The starting design is a 63-residue helical minibinder directed against a PIN domain-containing protein.

Target sequence: MSTHFETVVLDSQGLSAWVAQDRKVLAMFQVFHGMGADLVVSANTIVEVSHSRVNLPRLNWALSRVKVEPVTEQAAKAAAELLKSAGLHGHKYAIDATVAEAALRQPPPVAVLTSDTDDMAKLCNDRVRLIAL

Starting binder sequence: NESEEEMKELFTDKLDFLMQLIKESNGDEDLIRLMKRLIKKAREAGLPDILQEWEEFLREVEQ

Computed backbone of the complex, before any changes:
């Protein structure tokens, strides 16, 4: 099985670290770019990283370099099914579930950059590679 | 200046992350090829003094 990722999905921690110009996250992204991988975020990740002190020019620049997956009704229903299958409560894990749903729709092989690999593993099972931040 | 030191740090972080991926994949040949390309770019950028660790790693993995 190939170790080249076609898609790398970021959660809010990954996008936030990129906006903050975290050196290790920038290096990871350049390695993924060298593989030819596409960077993807769920549209809900934009909401989660936004706050009054966010560097909007850097956020907008980062968003211009990713595919933003909308959270449609169909996507939300699919994310709800992931929560149900994992036994997780939606009011606590709704955003994680939308990230997992977006990842499961991408061309494989898929990696997910996340600060919480345990929860993301429950939502994705073995269908994506989890890379800890 | 943003600067030779920043470039060295970024190459170092990229090569360290890639070395981790190669170890986890038990020597994936496509990742090895990518590491060789990054080492070549670091040399072309005038940074050969930082490369000894990764060149040694590649030699060991390819044996």

The binder's first helix lies along a target helix. Binder Glu9 forms a salt bridge with target Arg23, Leu10 rests on Ala27, Lys14 hydrogen bonds to Gln30, and Phe17 covers Met28, Val31 and Phe32. Further along, binder Glu24 pairs with target Arg129, while Ser25, Asp28 and Asp30 meet the target's N-terminal Thr3 and His4. From the second helix, binder Leu34 leans on target Gly34. All structures and binding effects described here come from computation rather than measurement.

## Step 1: F17M

Binder Phe17 sits against the hydrophobic side chains of target Met28, Val31 and Phe32. Replacing it with methionine is expected to reduce affinity. The variant cannot be placed reliably on the target, so its contacts are unknown, but a flexible chain may be a poor substitute for a broad, rigid ring.

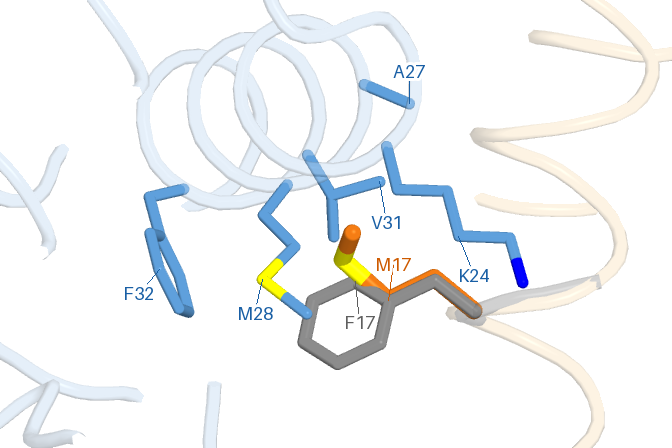
F17M, with the variant laid onto the earlier design's pose near target Met28, Val31 and Phe32; the old side chain is gray, the new one orange and the target's residues blue. Each close-up shows one of several predicted models, with close polar atoms joined by dashes; the discussion ignores those that don't recur across predictions.

## Step 2: D30L

In the binder's second helix, Asp30 hydrogen bonds to target His4. Leucine here leaves predicted binding about the same, and the starting design remains the running best. The new side chain only grazes His4, which suggests that the hydrogen bond contributes little.

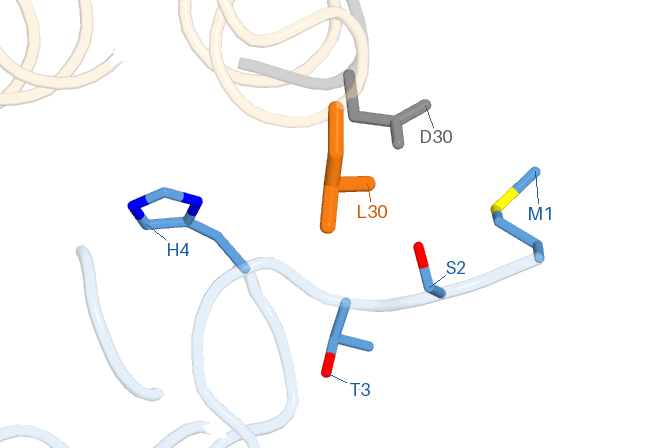
D30L beside target Thr3 and His4.

## Step 3: L10M

Binder Leu10, which rests on target Ala27, becomes methionine. No appreciable change in affinity is expected, and the substitution is not kept. Methionine makes the same contact with Ala27, so in this setting the two nonpolar side chains seem interchangeable.

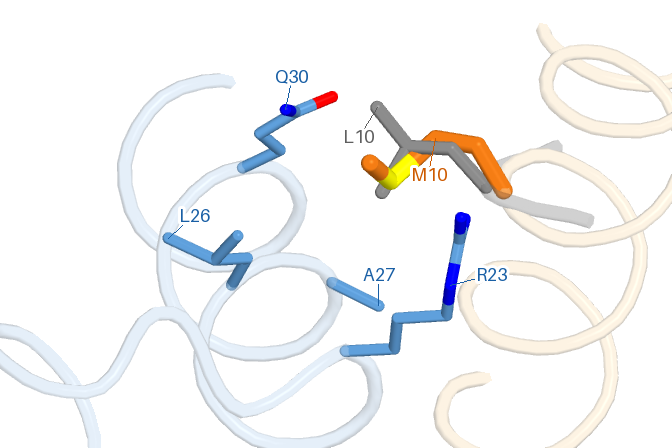
L10M with target Arg23, Leu26, Ala27 and Gln30.

## Step 4: D13L+D30S

Binder Asp13 lies at the fringe of target Arg23, Lys24 and Ala27, and Asp30 holds its hydrogen bond to His4. Changing them to leucine and serine is predicted to boost binding greatly, and this variant becomes the running best.

Leu13 settles against Arg23, while Ser30 hardly reaches His4. The backbone of binder Glu6 gains a hydrogen bond to Arg23, and Glu24 now lies snugly against Arg129. Leucine may suit the nonpolar stem of the arginine, and it favors a helix more than aspartate does, but the benefit cannot be assigned to either substitution alone.

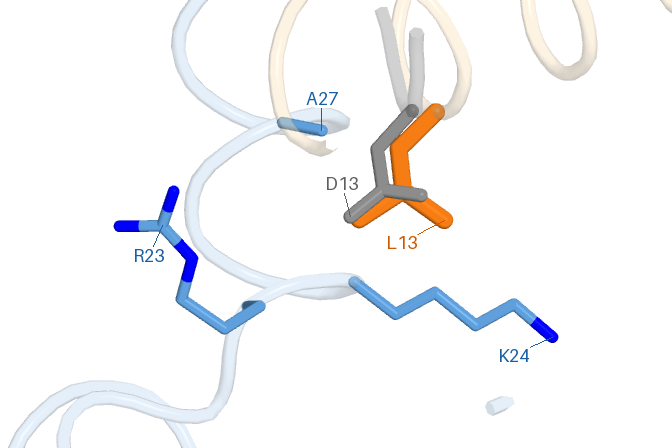
D13L near target Arg23, Lys24 and Ala27.

## Step 5: L10Y+L31K

Binder Leu10 contacts target Ala27, whereas Leu31 only skirts Thr3, His4 and Met35. Introducing tyrosine and lysine, respectively, is computed to be strongly unfavorable.

Tyr10 lies against Arg23 instead of Ala27, which binder Leu13 now contacts. Lys31 hydrogen bonds to the Thr3 backbone and meets Met35, and binder Glu6 and Asp28 add polar links to Arg23 and Thr3. These gains do not explain the result. A bulky ring or a charge beside a nonpolar surface could be responsible.

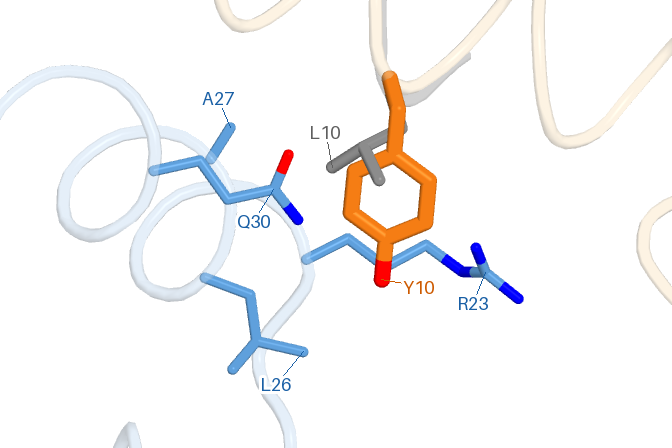
L10Y with target Arg23, Leu26, Ala27 and Gln30.

## Step 6: S25N

Near the end of the first helix, binder Ser25 touches target Thr3. Asparagine in its place is expected to hurt binding. Asn25 hydrogen bonds to target Arg129 instead, and binder Glu24 loses its close fit against that arginine. The new bond may therefore come at the expense of a better existing arrangement.

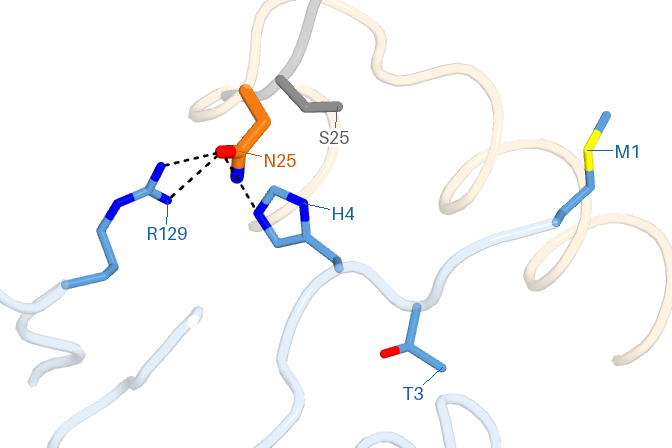
S25N near target Thr3, His4 and Arg129.

## Step 7: F17L

In the running best, binder Phe17 reaches target Ile131 as well as Met28, Val31 and Phe32. Exchanging it for leucine is predicted to diminish binding sharply.

Leu17 retains Met28 and Val31 but falls short of Phe32 and Ile131, and binder Glu24 loosens against Arg129. New contacts from binder Leu13 to Ala27 and Leu18 to Val31 do not compensate. Together with the methionine result, this suggests that the patch needs the size and shape of the ring as well as hydrophobicity.

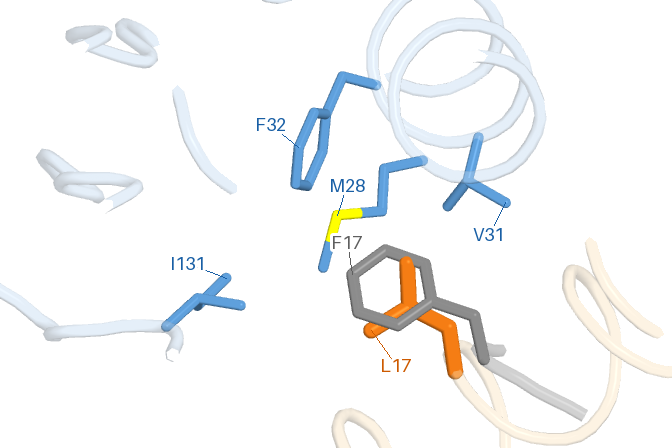
F17L facing target Met28, Val31, Phe32 and Ile131.

## Step 8: E24K+L34A

Binder Glu24 lies along target Arg129 and forms a salt bridge with it, while Leu34 covers target Gly34. Lysine and alanine at these positions are expected to reduce affinity.

Lys24 finds no stable partner, Ala34 contacts Met35 instead of Gly34, and binder Leu18 meets Val31. Placing a positive charge near an arginine is a plausible cost, as is shortening the side chain over a glycine, but this step does not separate the two.

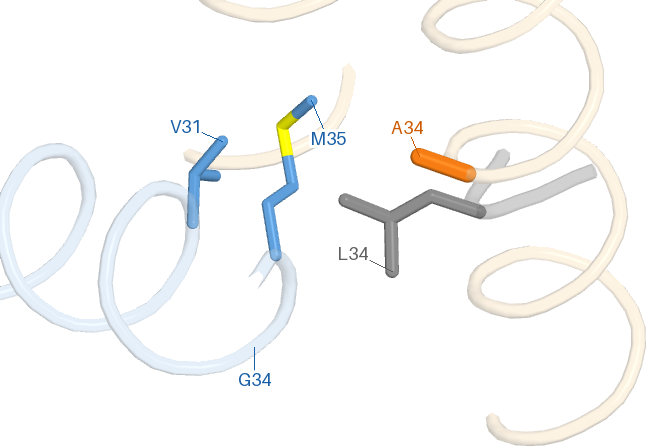
L34A beside target Val31, Gly34 and Met35.

## Step 9: L21I

Binder Leu21 makes only glancing contact with target Val31 and Met35. Its isomer isoleucine is computed to be unfavorable. Ile21 brushes Phe5 and Phe32 as well, without fitting closely anywhere. Binder Leu18 gains contact with Val31, while Glu24 loosens against Arg129. Branching next to the backbone suits helices less well and may disturb this part of the binder.

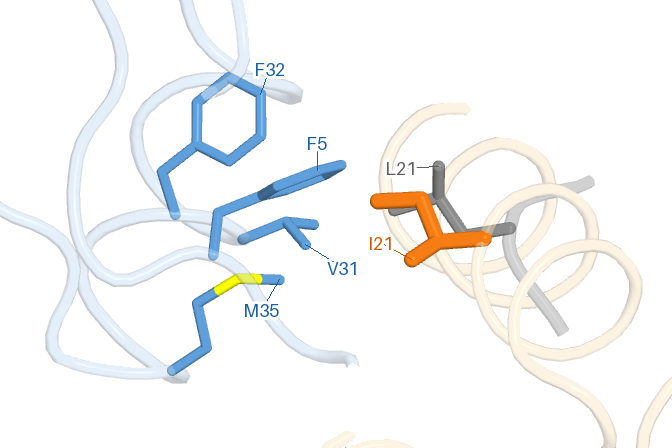
L21I among target Phe5, Val31, Phe32 and Met35.

## Step 10: L10M

Binder Leu10, still resting on target Ala27, is again changed to methionine, now in the presence of Leu13 and Ser30. The substitution is expected to enhance affinity and is carried forward in the new running best.

Met10 extends across Arg23, Leu26 and Ala27, and binder Asp28 comes to lie against His4. In step 3, methionine reached only Ala27. The intervening substitutions may have adjusted how the binder sits, letting the longer side chain find more surface. A substitution that looks neutral in one background can thus be worth revisiting in another.

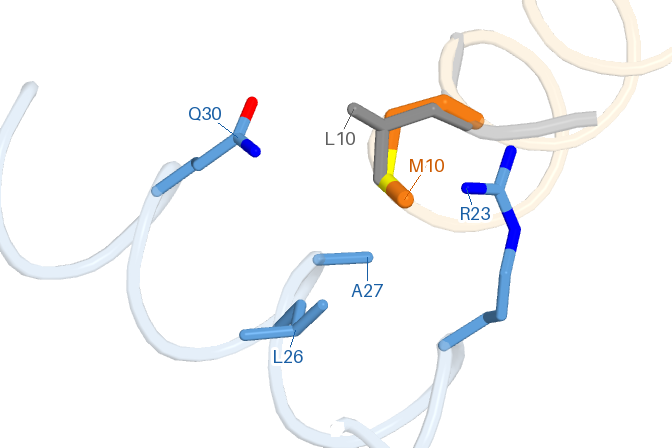
L10M alongside target Arg23, Leu26 and Ala27.

## Step 11: E6S

Binder Glu6 hydrogen bonds to target Arg23 through its backbone. With serine here, predicted affinity is essentially unchanged, so glutamate stays. Ser6 preserves the backbone bond and adds one from its side chain. The extra bond probably gains little because water competes for such polar groups.

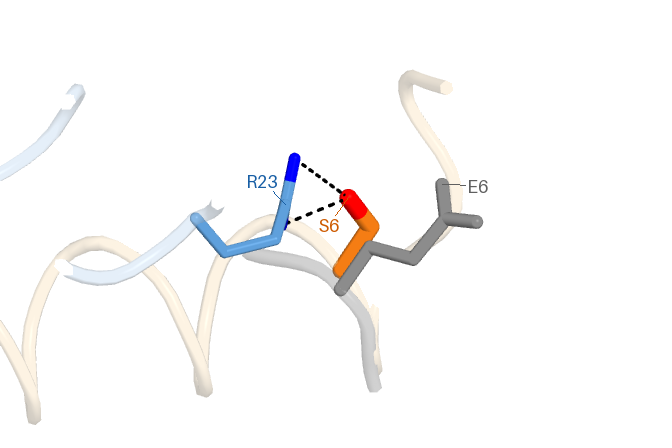
E6S next to target Arg23.

## Step 12: L31A

Binder Leu31 now lies against target His4. Trimming it to alanine is predicted to diminish binding. Ala31 makes only faint contact with Thr3 and Met35, and binder Phe17 loses Ile131, although Leu18 and Leu34 both meet Val31. Leucine seems to fill space here and may help hold the two helices in a suitable position.

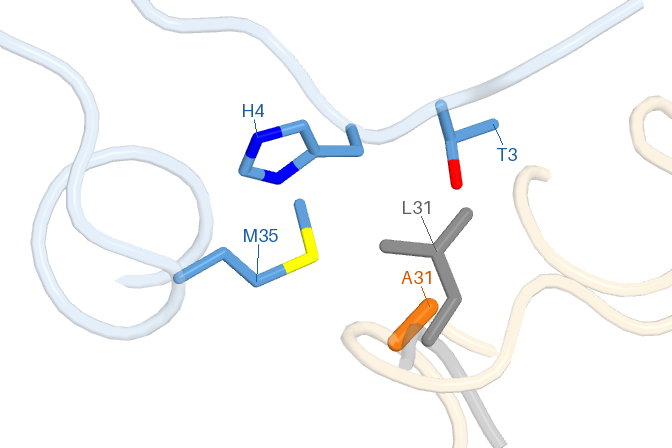
L31A near target Thr3, His4 and Met35.

## Step 13: L21V+D28H

Binder Leu21 lightly touches target Phe5, Val31, Met35 and Ile131, and Asp28 in the loop rests against His4 and hydrogen bonds to it. Valine and histidine in their places are expected to hurt.

Val21 merely grazes Met35, and His28 sits loosely by Ser2 and His4, without the hydrogen bond. Binder Leu18 and Leu31 gain contacts with Val31 and Met35. Valine branches next to the backbone as isoleucine does, which fits step 9, but either substitution could account for the loss.

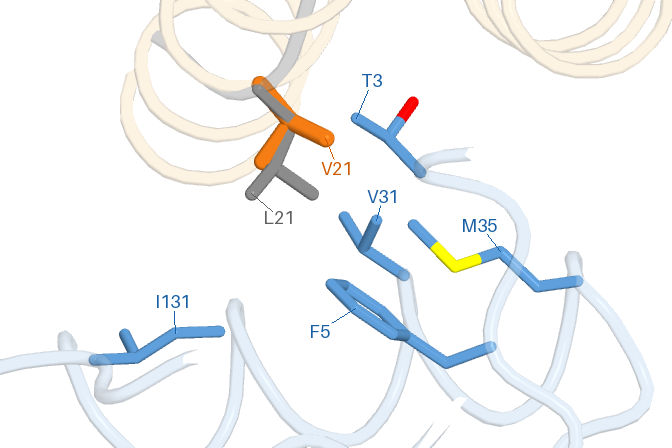
L21V with target Phe5, Val31, Met35 and Ile131.

## Step 14: M10E+F17V

Binder Met10 spans target Arg23, Leu26 and Ala27, and Phe17 occupies the patch around Val31. Converting them to glutamate and valine is computed to be highly unfavorable. No dependable binding geometry emerges. Putting a charge on one largely nonpolar site while underfilling the other would plausibly undermine the interface, though their separate effects are unknown.

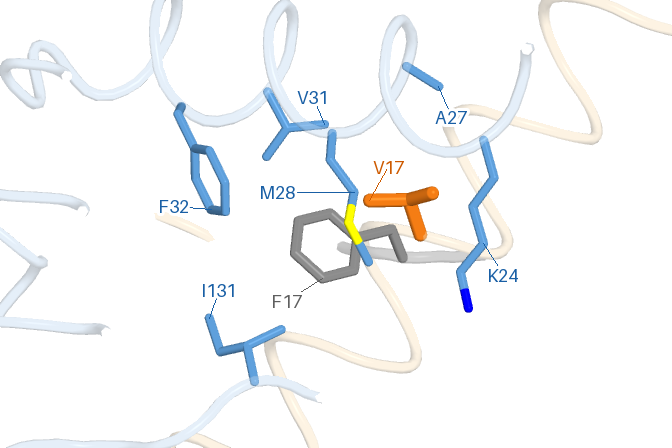
F17V with target Met28, Val31, Phe32 and Ile131.

## Step 15: D28K

Binder Asp28, the loop partner of target His4, is changed to lysine, reversing its charge. The computed effect on binding is about neutral, and the running best is retained. Lys28 both lies against His4 and hydrogen bonds to it, so maintaining the contact appears to matter more than the sign of the charge.

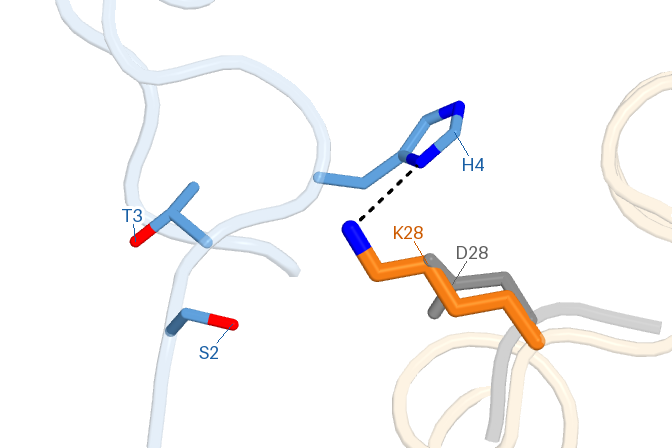
D28K beside target Ser2, Thr3 and His4.

## Step 16: E9I+M10V

Binder Glu9 forms a salt bridge with target Arg23, next to the contacts of Met10 with Arg23, Leu26 and Ala27. Isoleucine and valine at these positions are expected to reduce affinity substantially.

Ile9 touches Arg23 but cannot pair with its charge, and Val10 scarcely reaches Ala27 and Gln30. Binder Glu6 also loses its backbone bond to Arg23, and Asp28 disengages from His4. Such distant changes suggest that the binder shifts as a whole, though neither substitution can be singled out.

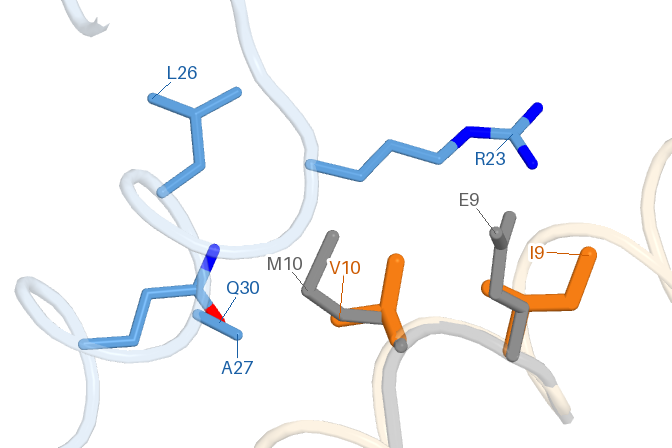
M10V and E9I near target Arg23, Leu26, Ala27 and Gln30.

## The resulting design

The best design overall comes from step 10 and carries L10M+D13L+D30S. It is predicted to bind far better than the starting design, with a confidently modelled interface.

Final binder sequence: NESEEEMKEMFTLKLDFLMQLIKESNGDESLIRLMKRLIKKAREAGLPDILQEWEEFLREVEQ

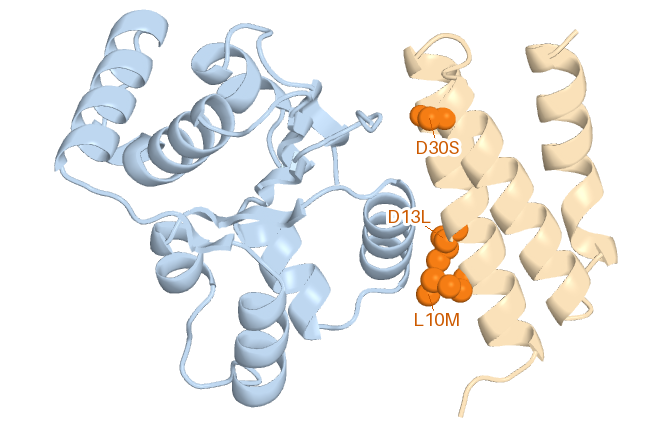
The whole final complex, with the target pale blue, the binder pale orange and the side chains that differ from the start as orange spheres.

## What the target wants from a binder

The predictions favor a binder helix that covers the target from Arg23 to Phe32 with well-fitted nonpolar side chains. The clearest preference is for phenylalanine at binder position 17, against target Met28, Val31, Phe32 and Ile131. Methionine at position 10 suits Arg23, Leu26 and Ala27 in a design that also has Leu13 and Ser30, with Leu13 lying on Arg23 and Ala27. Leucine is preferred at position 31, against His4, and at position 21, despite its light contacts.

Polar contacts frame this core. Binder Glu9 and the Glu6 backbone engage target Arg23, Lys14 bonds to Gln30 while lying over Ala27 and Val31, and Arg37 bonds to the backbone of Gly34 beside binder Leu34, although none of these contacts was tested in isolation. Binder positions 6, 28 and 30 tolerate some variation.

The predictions disfavor aliphatic or methionine replacements for Phe17, isoleucine at 21, alanine at 31 and asparagine at 25. Evidence from paired substitutions also counts, less firmly, against tyrosine, glutamate or valine at 10 and against giving up Glu9, Glu24 or Leu34. Across these steps, close nonpolar fit is a better guide to predicted binding than added hydrogen bonds.